# Mutational analysis of a minibinder against clostridial CheC

The starting design is a 94-residue helical minibinder that sits mainly through its second helix against CheC, an inhibitor of MCP methylation from Clostridia. All structures and binding effects are computational predictions, not experimental measurements.

Target sequence: MEDGVQTDLTELSDIQLDALKEIANIGAGNAATAFSQMLDRRIDMSVPKVDIMPLNEIPEILGGPESLIAGILVEVMGEIPGKILFALDEASAKRMTALLVDRRLNNVEEQTEEIQESTLKEMGNILTNSYLNALSRMTNLSSVPSVPGLAQDMAGAILEVAFLQVGYIGDYALVVETEFWDGKDKISGNFFFIPTPESLNKILSKLGVGQI

Starting design: MSLEERVKEFIKETYFNFGKNASDEELRYLLQSMFVNFPSAENLDEIFKLFEIYKEFLKELKDTKESREFKKLFEKKYKEYKKEYEKEKKEKKR

The two are predicted to dock like this:
Amino acid sequence: MEDGVQTDLTELSDIQLDALKEIANIGAGNAATAFSQMLDRRIDMSVPKVDIMPLNEIPEILGGPESLIAGILVEVMGEIPGKILFALDEASAKRMTALLVDRRLNNVEEQTEEIQESTLKEMGNILTNSYLNALSRMTNLSSVPSVPGLAQDMAGAILEVAFLQVGYIGDYALVVETEFWDGKDKISGNFFFIPTPESLNKILSKLGVGQI
Amino acid sequence: MSLEERVKEFIKETYFNFGKNASDEELRYLLQSMFVNFPSAENLDEIFKLFEIYKEFLKELKDTKESREFKKLFEKKYKEYKKEYEKEKKEKKR
């Protein structure tokens, strides 16, 4: 049985990398529009970095396997199945919650765990749908994310549960660093999409690479 | 309004008037997903592809008062819109 993975993905063509960057920027724009409509105020988003990396490199991006994060977990269904993790450190999760809470009802005296959980899941649902929609349009492969889950734990524990215990192991992640801005503060998070090997091959083929 | 525009407006209105505040978490996120995804469809074929996808997800929802209510609305609107879609296809072939 062959390996299910293309050879060295660190050597993506310029065309593939440019297409992934464009997909991420389109997704960020779609997400910003959705957030702005929901909050009735301007939310800006940008994508300073797009990359592909082996799964074993993800913990270092998150500050090490013992770093505490808030992870929004999503299963991708349809023509490109896979798993999604959107990860924020604890400070960013708190700031993101404060950004998205409706200020017209006067400020919540403090963030409860319920408010933080519901807010982060809503954010994750919008982000995953926006990025997957952009990917689907660029590849003509349809996908729909599951209901988001939330876990707050060490990065290594979340990654093990999210990707290793569901009976499938992909070798590579598509990584999108995402920034939010409302005119005052920037909040950063990392969006990881780990497609199945078949899904990854479909995506790369549709991005016009043919040589792989 | 074109059929495409009426479908997109129905999805948007359903999310803001019903789905955004639904206590059923699975239904809330499903309707939000539709709200994000339907606007990008460029033609009726893409819209009905999305309908078929979400029709399968609706089967997986927990049986709650809210999910039953939305399933009825979805089925009614899907049948209405599909009938119009098939009529428009026949008229274009003439």

Binder helix 2 runs along the target helix bearing K121, N125, N129 and R137, while binder helix 3 reaches target V144. Each candidate is made from, and compared with, the best design so far (the incumbent). All mutations are in the binder.

## 1. Q32S+S40F

In helix 2, Q32 hydrogen-bonds to target N125 and packs against I126, while S40 hydrogen-bonds to target N133 and R137. Relative to the incumbent, Q32S+S40F makes the predicted interaction weaker. No reliable pose emerges. Lost hydrogen bonds or phenylalanine's bulk could be responsible.

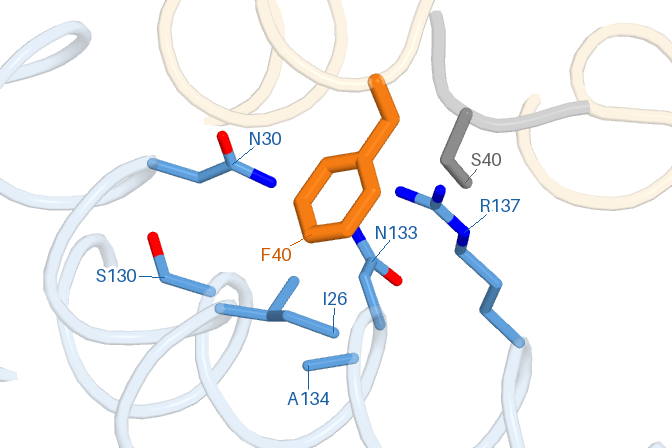
S40F near target N30, N133 and R137, with the old side chain gray, the new one orange and target residues blue. These views use one predicted model apiece and draw its polar contacts as dashes; some don't hold up in repeat predictions, and the text doesn't count them.

## 2. P39I

P39, late in helix 2, makes no steady target contact. If the binder takes on P39I, its engagement will likely be impaired. The model cannot place this variant confidently, and the contacts do not explain why.

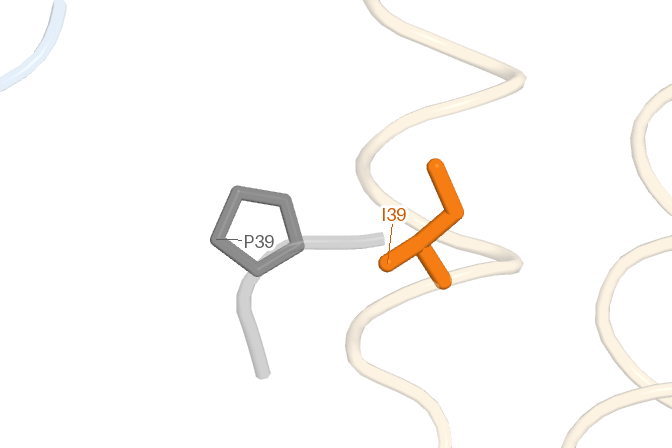
P39I laid onto the earlier pose, with no target residue close enough to draw.

## 3. E26I+A41Q

E26 in helix 2 packs against target V147, and loop residue A41 grazes target R137. Benchmarked against the incumbent, E26I+A41Q ranks about equally for predicted binding and is not kept. The isoleucine still meets V147 and the glutamine only brushes target N133, suggesting tolerant, peripheral positions.

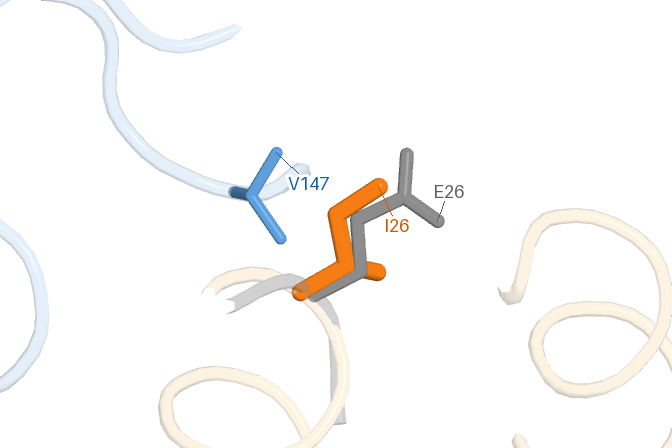
E26I beside target V147.

## 4. Y29R+V36S+E46W+Y54L

In helix 2, Y29 lies against target K121, E122, N125, V147 and P148, and V36 against target N129. In helix 3, E46 pairs with target R137 and Y54 meets target V144. These mutations amount to a large downgrade in predicted binding, with no dependable pose. Losing the broadly packed Y29 ring is a plausible but untested cause.

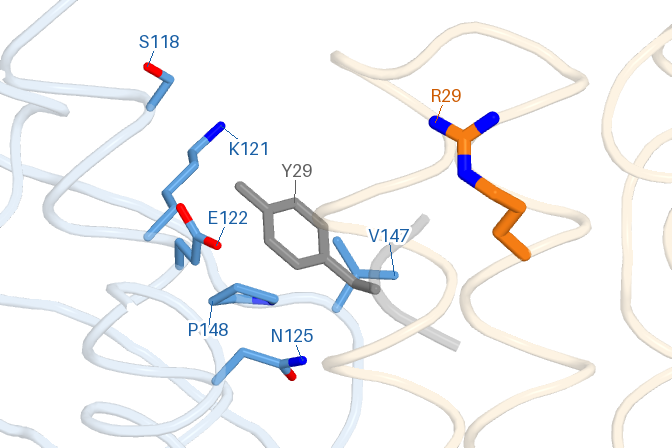
Y29R laid onto the earlier pose, near target K121, E122, N125, V147 and P148.

## 5. P39I+S40N

P39 lacks a steady partner, and S40 hydrogen-bonds to target N133 and R137. Predicted binding with P39I+S40N improves greatly, and this candidate becomes the incumbent.

Binder I39 and V36 now pack on target A34. Binder N40 hydrogen-bonds to the backbone of target N30 and keeps the backbone bond to R137, while binder N37 picks up target N133. Helix 3 loses some packing. Since P39I alone was unfavorable, asparagine may anchor the helix so that isoleucine can pack, although S40N is not tested alone.

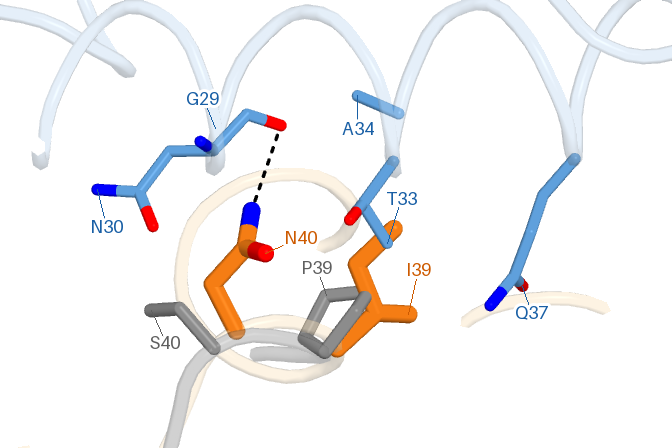
P39I+S40N near target N30, T33, A34 and Q37, with the old binder laid onto the new pose.

## 6. F35Q

F35 in helix 2 rests on target M38. Following F35Q, the complex is predicted to be about equally stable, so the incumbent stays. Glutamine still packs on M38, and binder I39 moves from target A34 to Q37 and M38. An aromatic ring appears dispensable here.

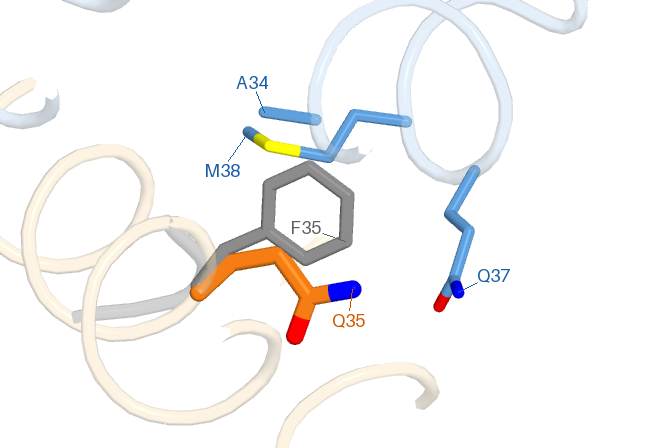
F35Q beside target A34, Q37 and M38.

## 7. L30H

L30 in helix 2 only skims target V144. Relative to the incumbent, L30H makes the predicted interaction neither stronger nor weaker, and is not retained. Histidine merely grazes target P145, consistent with a marginal position.

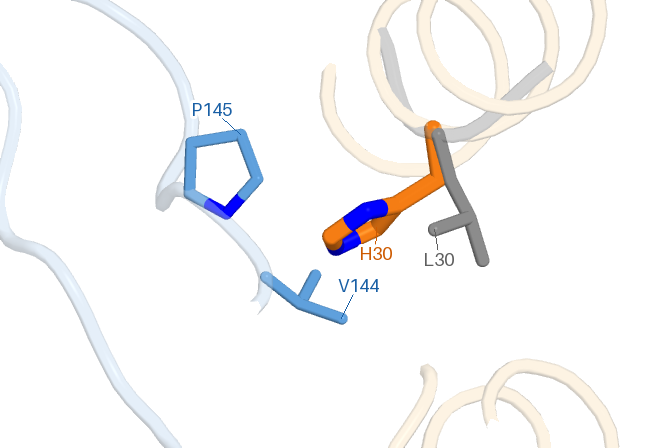
L30H near target V144 and P145.

## 8. N40F

N40 packs against target N30 and hydrogen-bonds to its backbone. If the binder takes on N40F, its engagement will likely be severely impaired. No convincing pose remains. Phenylalanine cannot supply that side-chain hydrogen bond and probably crowds this polar site, which also fits candidate 1.

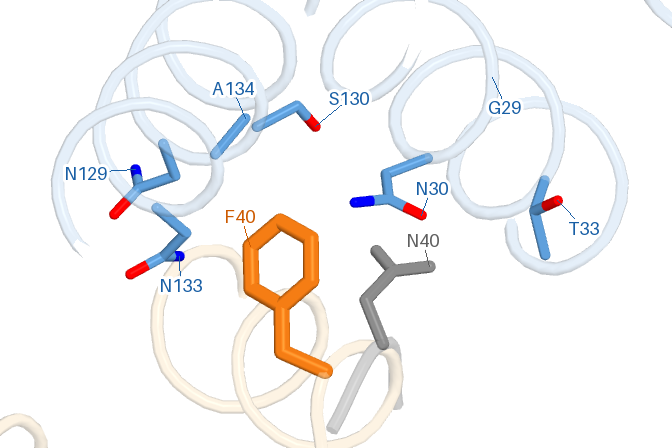
N40F among target N30, T33, S130 and N133.

## 9. E26D+L30I+E42D+F57Y

E26 touches target V147, loop residue E42 packs and pairs with target R137, and L30 and F57 (helix 3) lie by target V144. Benchmarked against the incumbent, this variant ranks lower for predicted binding. Binder Y57 gains a hydrogen bond to the target P145 backbone, but the shorter D42 keeps only the salt bridge, and binder V36 leaves target A34. Reduced packing may outweigh the new bond.

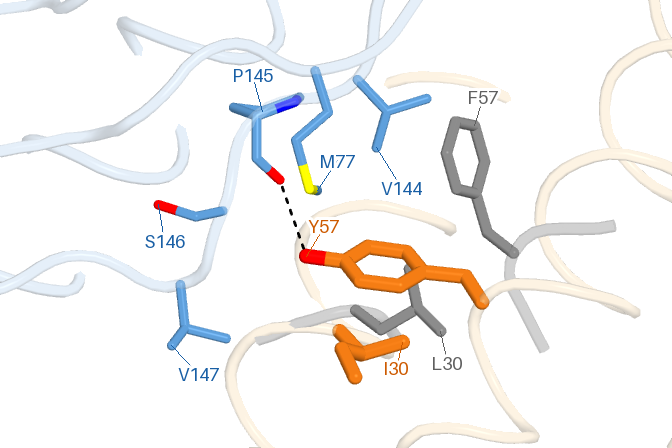
F57Y and L30I near target M77, V144, P145 and V147.

## 10. N40T+E42W

N40 bonds to the backbone of target N30, and E42 pairs with target R137. N40T+E42W is a downgrade to predicted binding. The pose shifts, with threonine bonding to target N133 instead and tryptophan lying against target I26 and R137. The added packing apparently cannot replace the lost polar anchors.

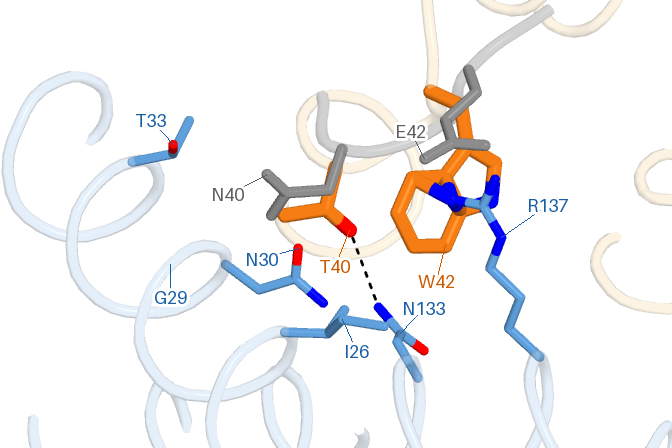
N40T+E42W near target I26, N30, N133 and R137.

## 11. E42W

Here the mutation affects only E42, the salt-bridge partner of target R137. Predicted binding with E42W worsens sharply. Tryptophan still packs on R137, but the pose shifts and binder N37 loses its hydrogen bond to target N129. The charge pair probably holds the binder in register. Comparison with candidate 10 suggests that N40T softens this loss.

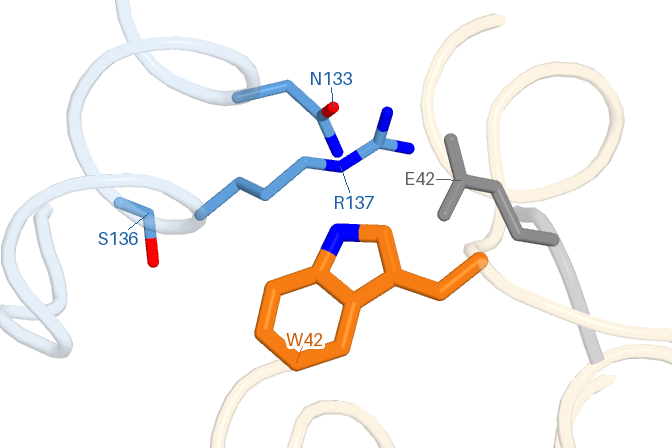
E42W beside target N133, S136 and R137.

## 12. K20V+Q32G+I39V+A41K

K20 in helix 1 grazes target E122, Q32 contacts target E122, N125 and I126, I39 packs on target A34, and A41 skims target R137. Following these mutations, the complex is predicted to be far less stable. Binder V20 reaches target R104 and V39 moves to target T33 and Q37. Glycine barely reaches N125, and binder K41 sits close to the like-charged R137. Lost packing and repulsion may both contribute.

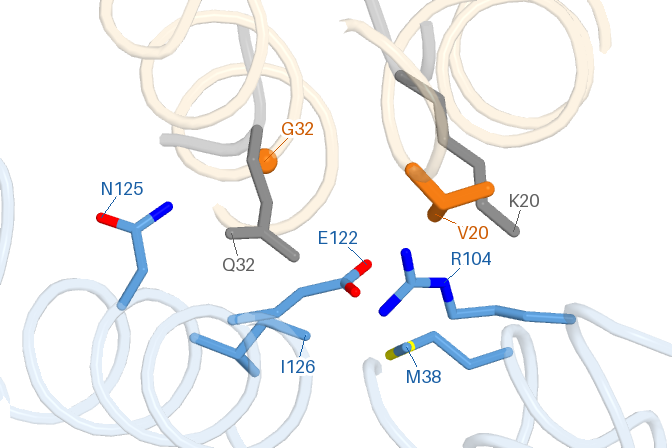
Q32G and K20V near target R104, E122, N125 and I126.

## 13. E25M+V36Q

E25 in helix 2 forms a salt bridge with target K121, and V36 nestles among target A34, I126 and N129. Relative to the incumbent, E25M+V36Q makes the predicted interaction much weaker, leaving the pose uncertain. Either the lost charge or a longer polar side chain in a largely hydrophobic niche could explain this.

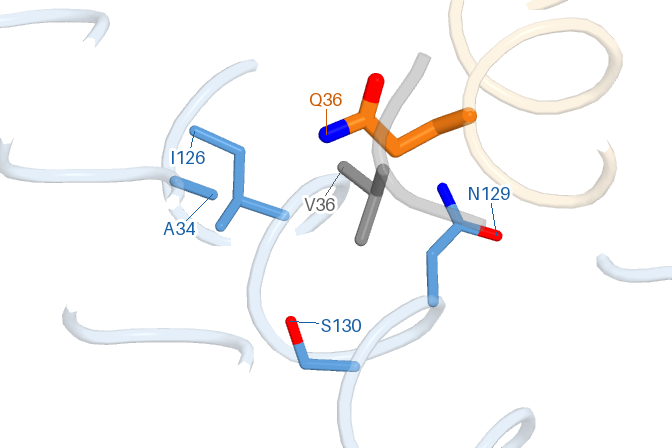
V36Q among target A34, I126, N129 and S130.

## 14. Q32L

Q32 packs on target E122 and I126 and hydrogen-bonds to N125. If the binder takes on Q32L, its engagement will likely be enhanced, and this candidate becomes the incumbent. Leucine packs against the same residues, and binder I39 gains target Q37, although binder Y29 loses its backbone bond to N125. Nonpolar packing beside I126 seems to be worth more than the hydrogen bonds given up.

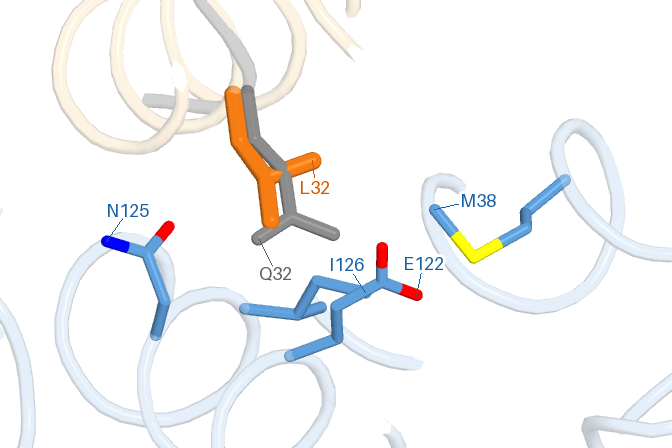
Q32L among target M38, E122, N125 and I126.

## 15. E25K+Y29P+F35Y+E42Q

E25 and E42 pair with target K121 and R137, respectively, Y29 spans target K121 to P148, and F35 rests on target M38. Benchmarked against the incumbent, this variant ranks far lower for predicted binding and has no trustworthy pose. Both charge pairs are removed, and proline may distort helix 2, but these effects cannot be separated.

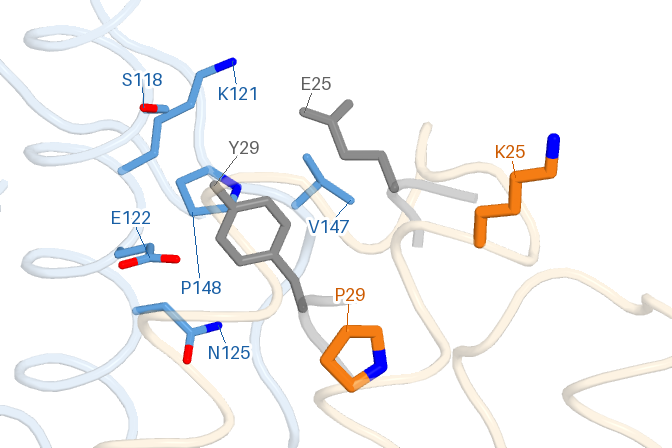
Y29P and E25K laid onto the earlier pose, near target K121, E122, V147 and P148.

## 16. L50H+Y54F+F57E+K87E

In helix 3, Y54 grazes target N129 and V144, and F57 packs on V144. L50 (helix 3) and K87 (helix 4) have no steady target contacts. This set is an upgrade to predicted binding and is kept.

Binder E57 still packs on V144, H50 brushes target N133, and F54 and E87 make no steady contact. Elsewhere, binder K20 gains a salt bridge with target D102, while binder L32 and F35 reach target M38 and A34, respectively. The benefit may be indirect and cannot be assigned to one mutation.

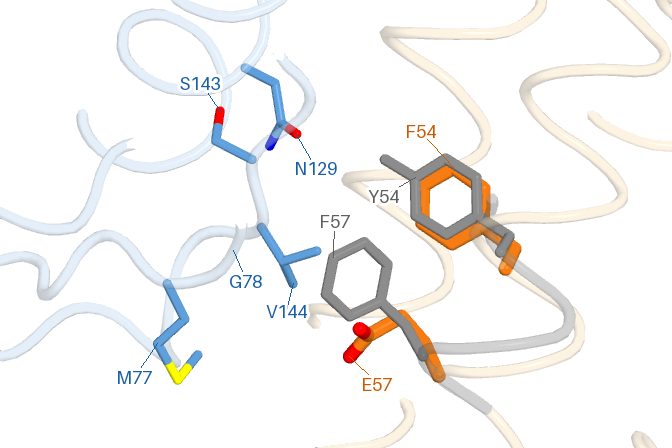
F57E and Y54F near target M77, N129 and V144.

## Final design and target preferences

Candidate 16 is the best overall, with a confidently modelled interface and far better predicted binding than the start. It carries Q32L+P39I+S40N+L50H+Y54F+F57E+K87E.

Final design: MSLEERVKEFIKETYFNFGKNASDEELRYLLLSMFVNFINAENLDEIFKHFEIFKEELKELKDTKESREFKKLFEKKYKEYKKEYEEEKKEKKR

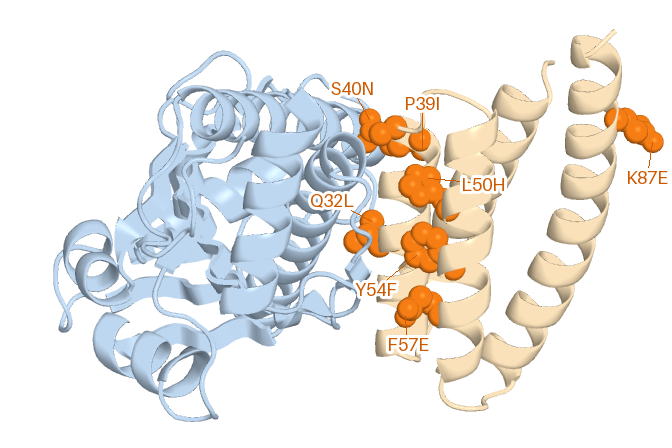
The final complex, with the target pale blue, the binder pale orange and side chains that differ from the start as orange spheres.

The predictions favor a helix with nonpolar side chains at binder positions 32, 36 and 39, covering target A34, M38 and I126, with I39 favored only alongside N40. Binder Y29 packs broadly, though it was never mutated alone. Compact polar residues complete this face: binder S33 and N37 bond along target N125, N129 and N133, and binder N40 to the target N30 backbone.

At the edges, the models retain acidic binder residues opposite target K121 (E25) and R137 (E42 and E46), and binder K20 opposite target D102. Binder positions 26, 30 and 35 appear more permissive. The clearest things to avoid are phenylalanine at 40 and tryptophan in place of the acid at 42. Combined mutations also caution against shrinking 32, making 36 polar, replacing Y29 or placing positive charge beside target R137.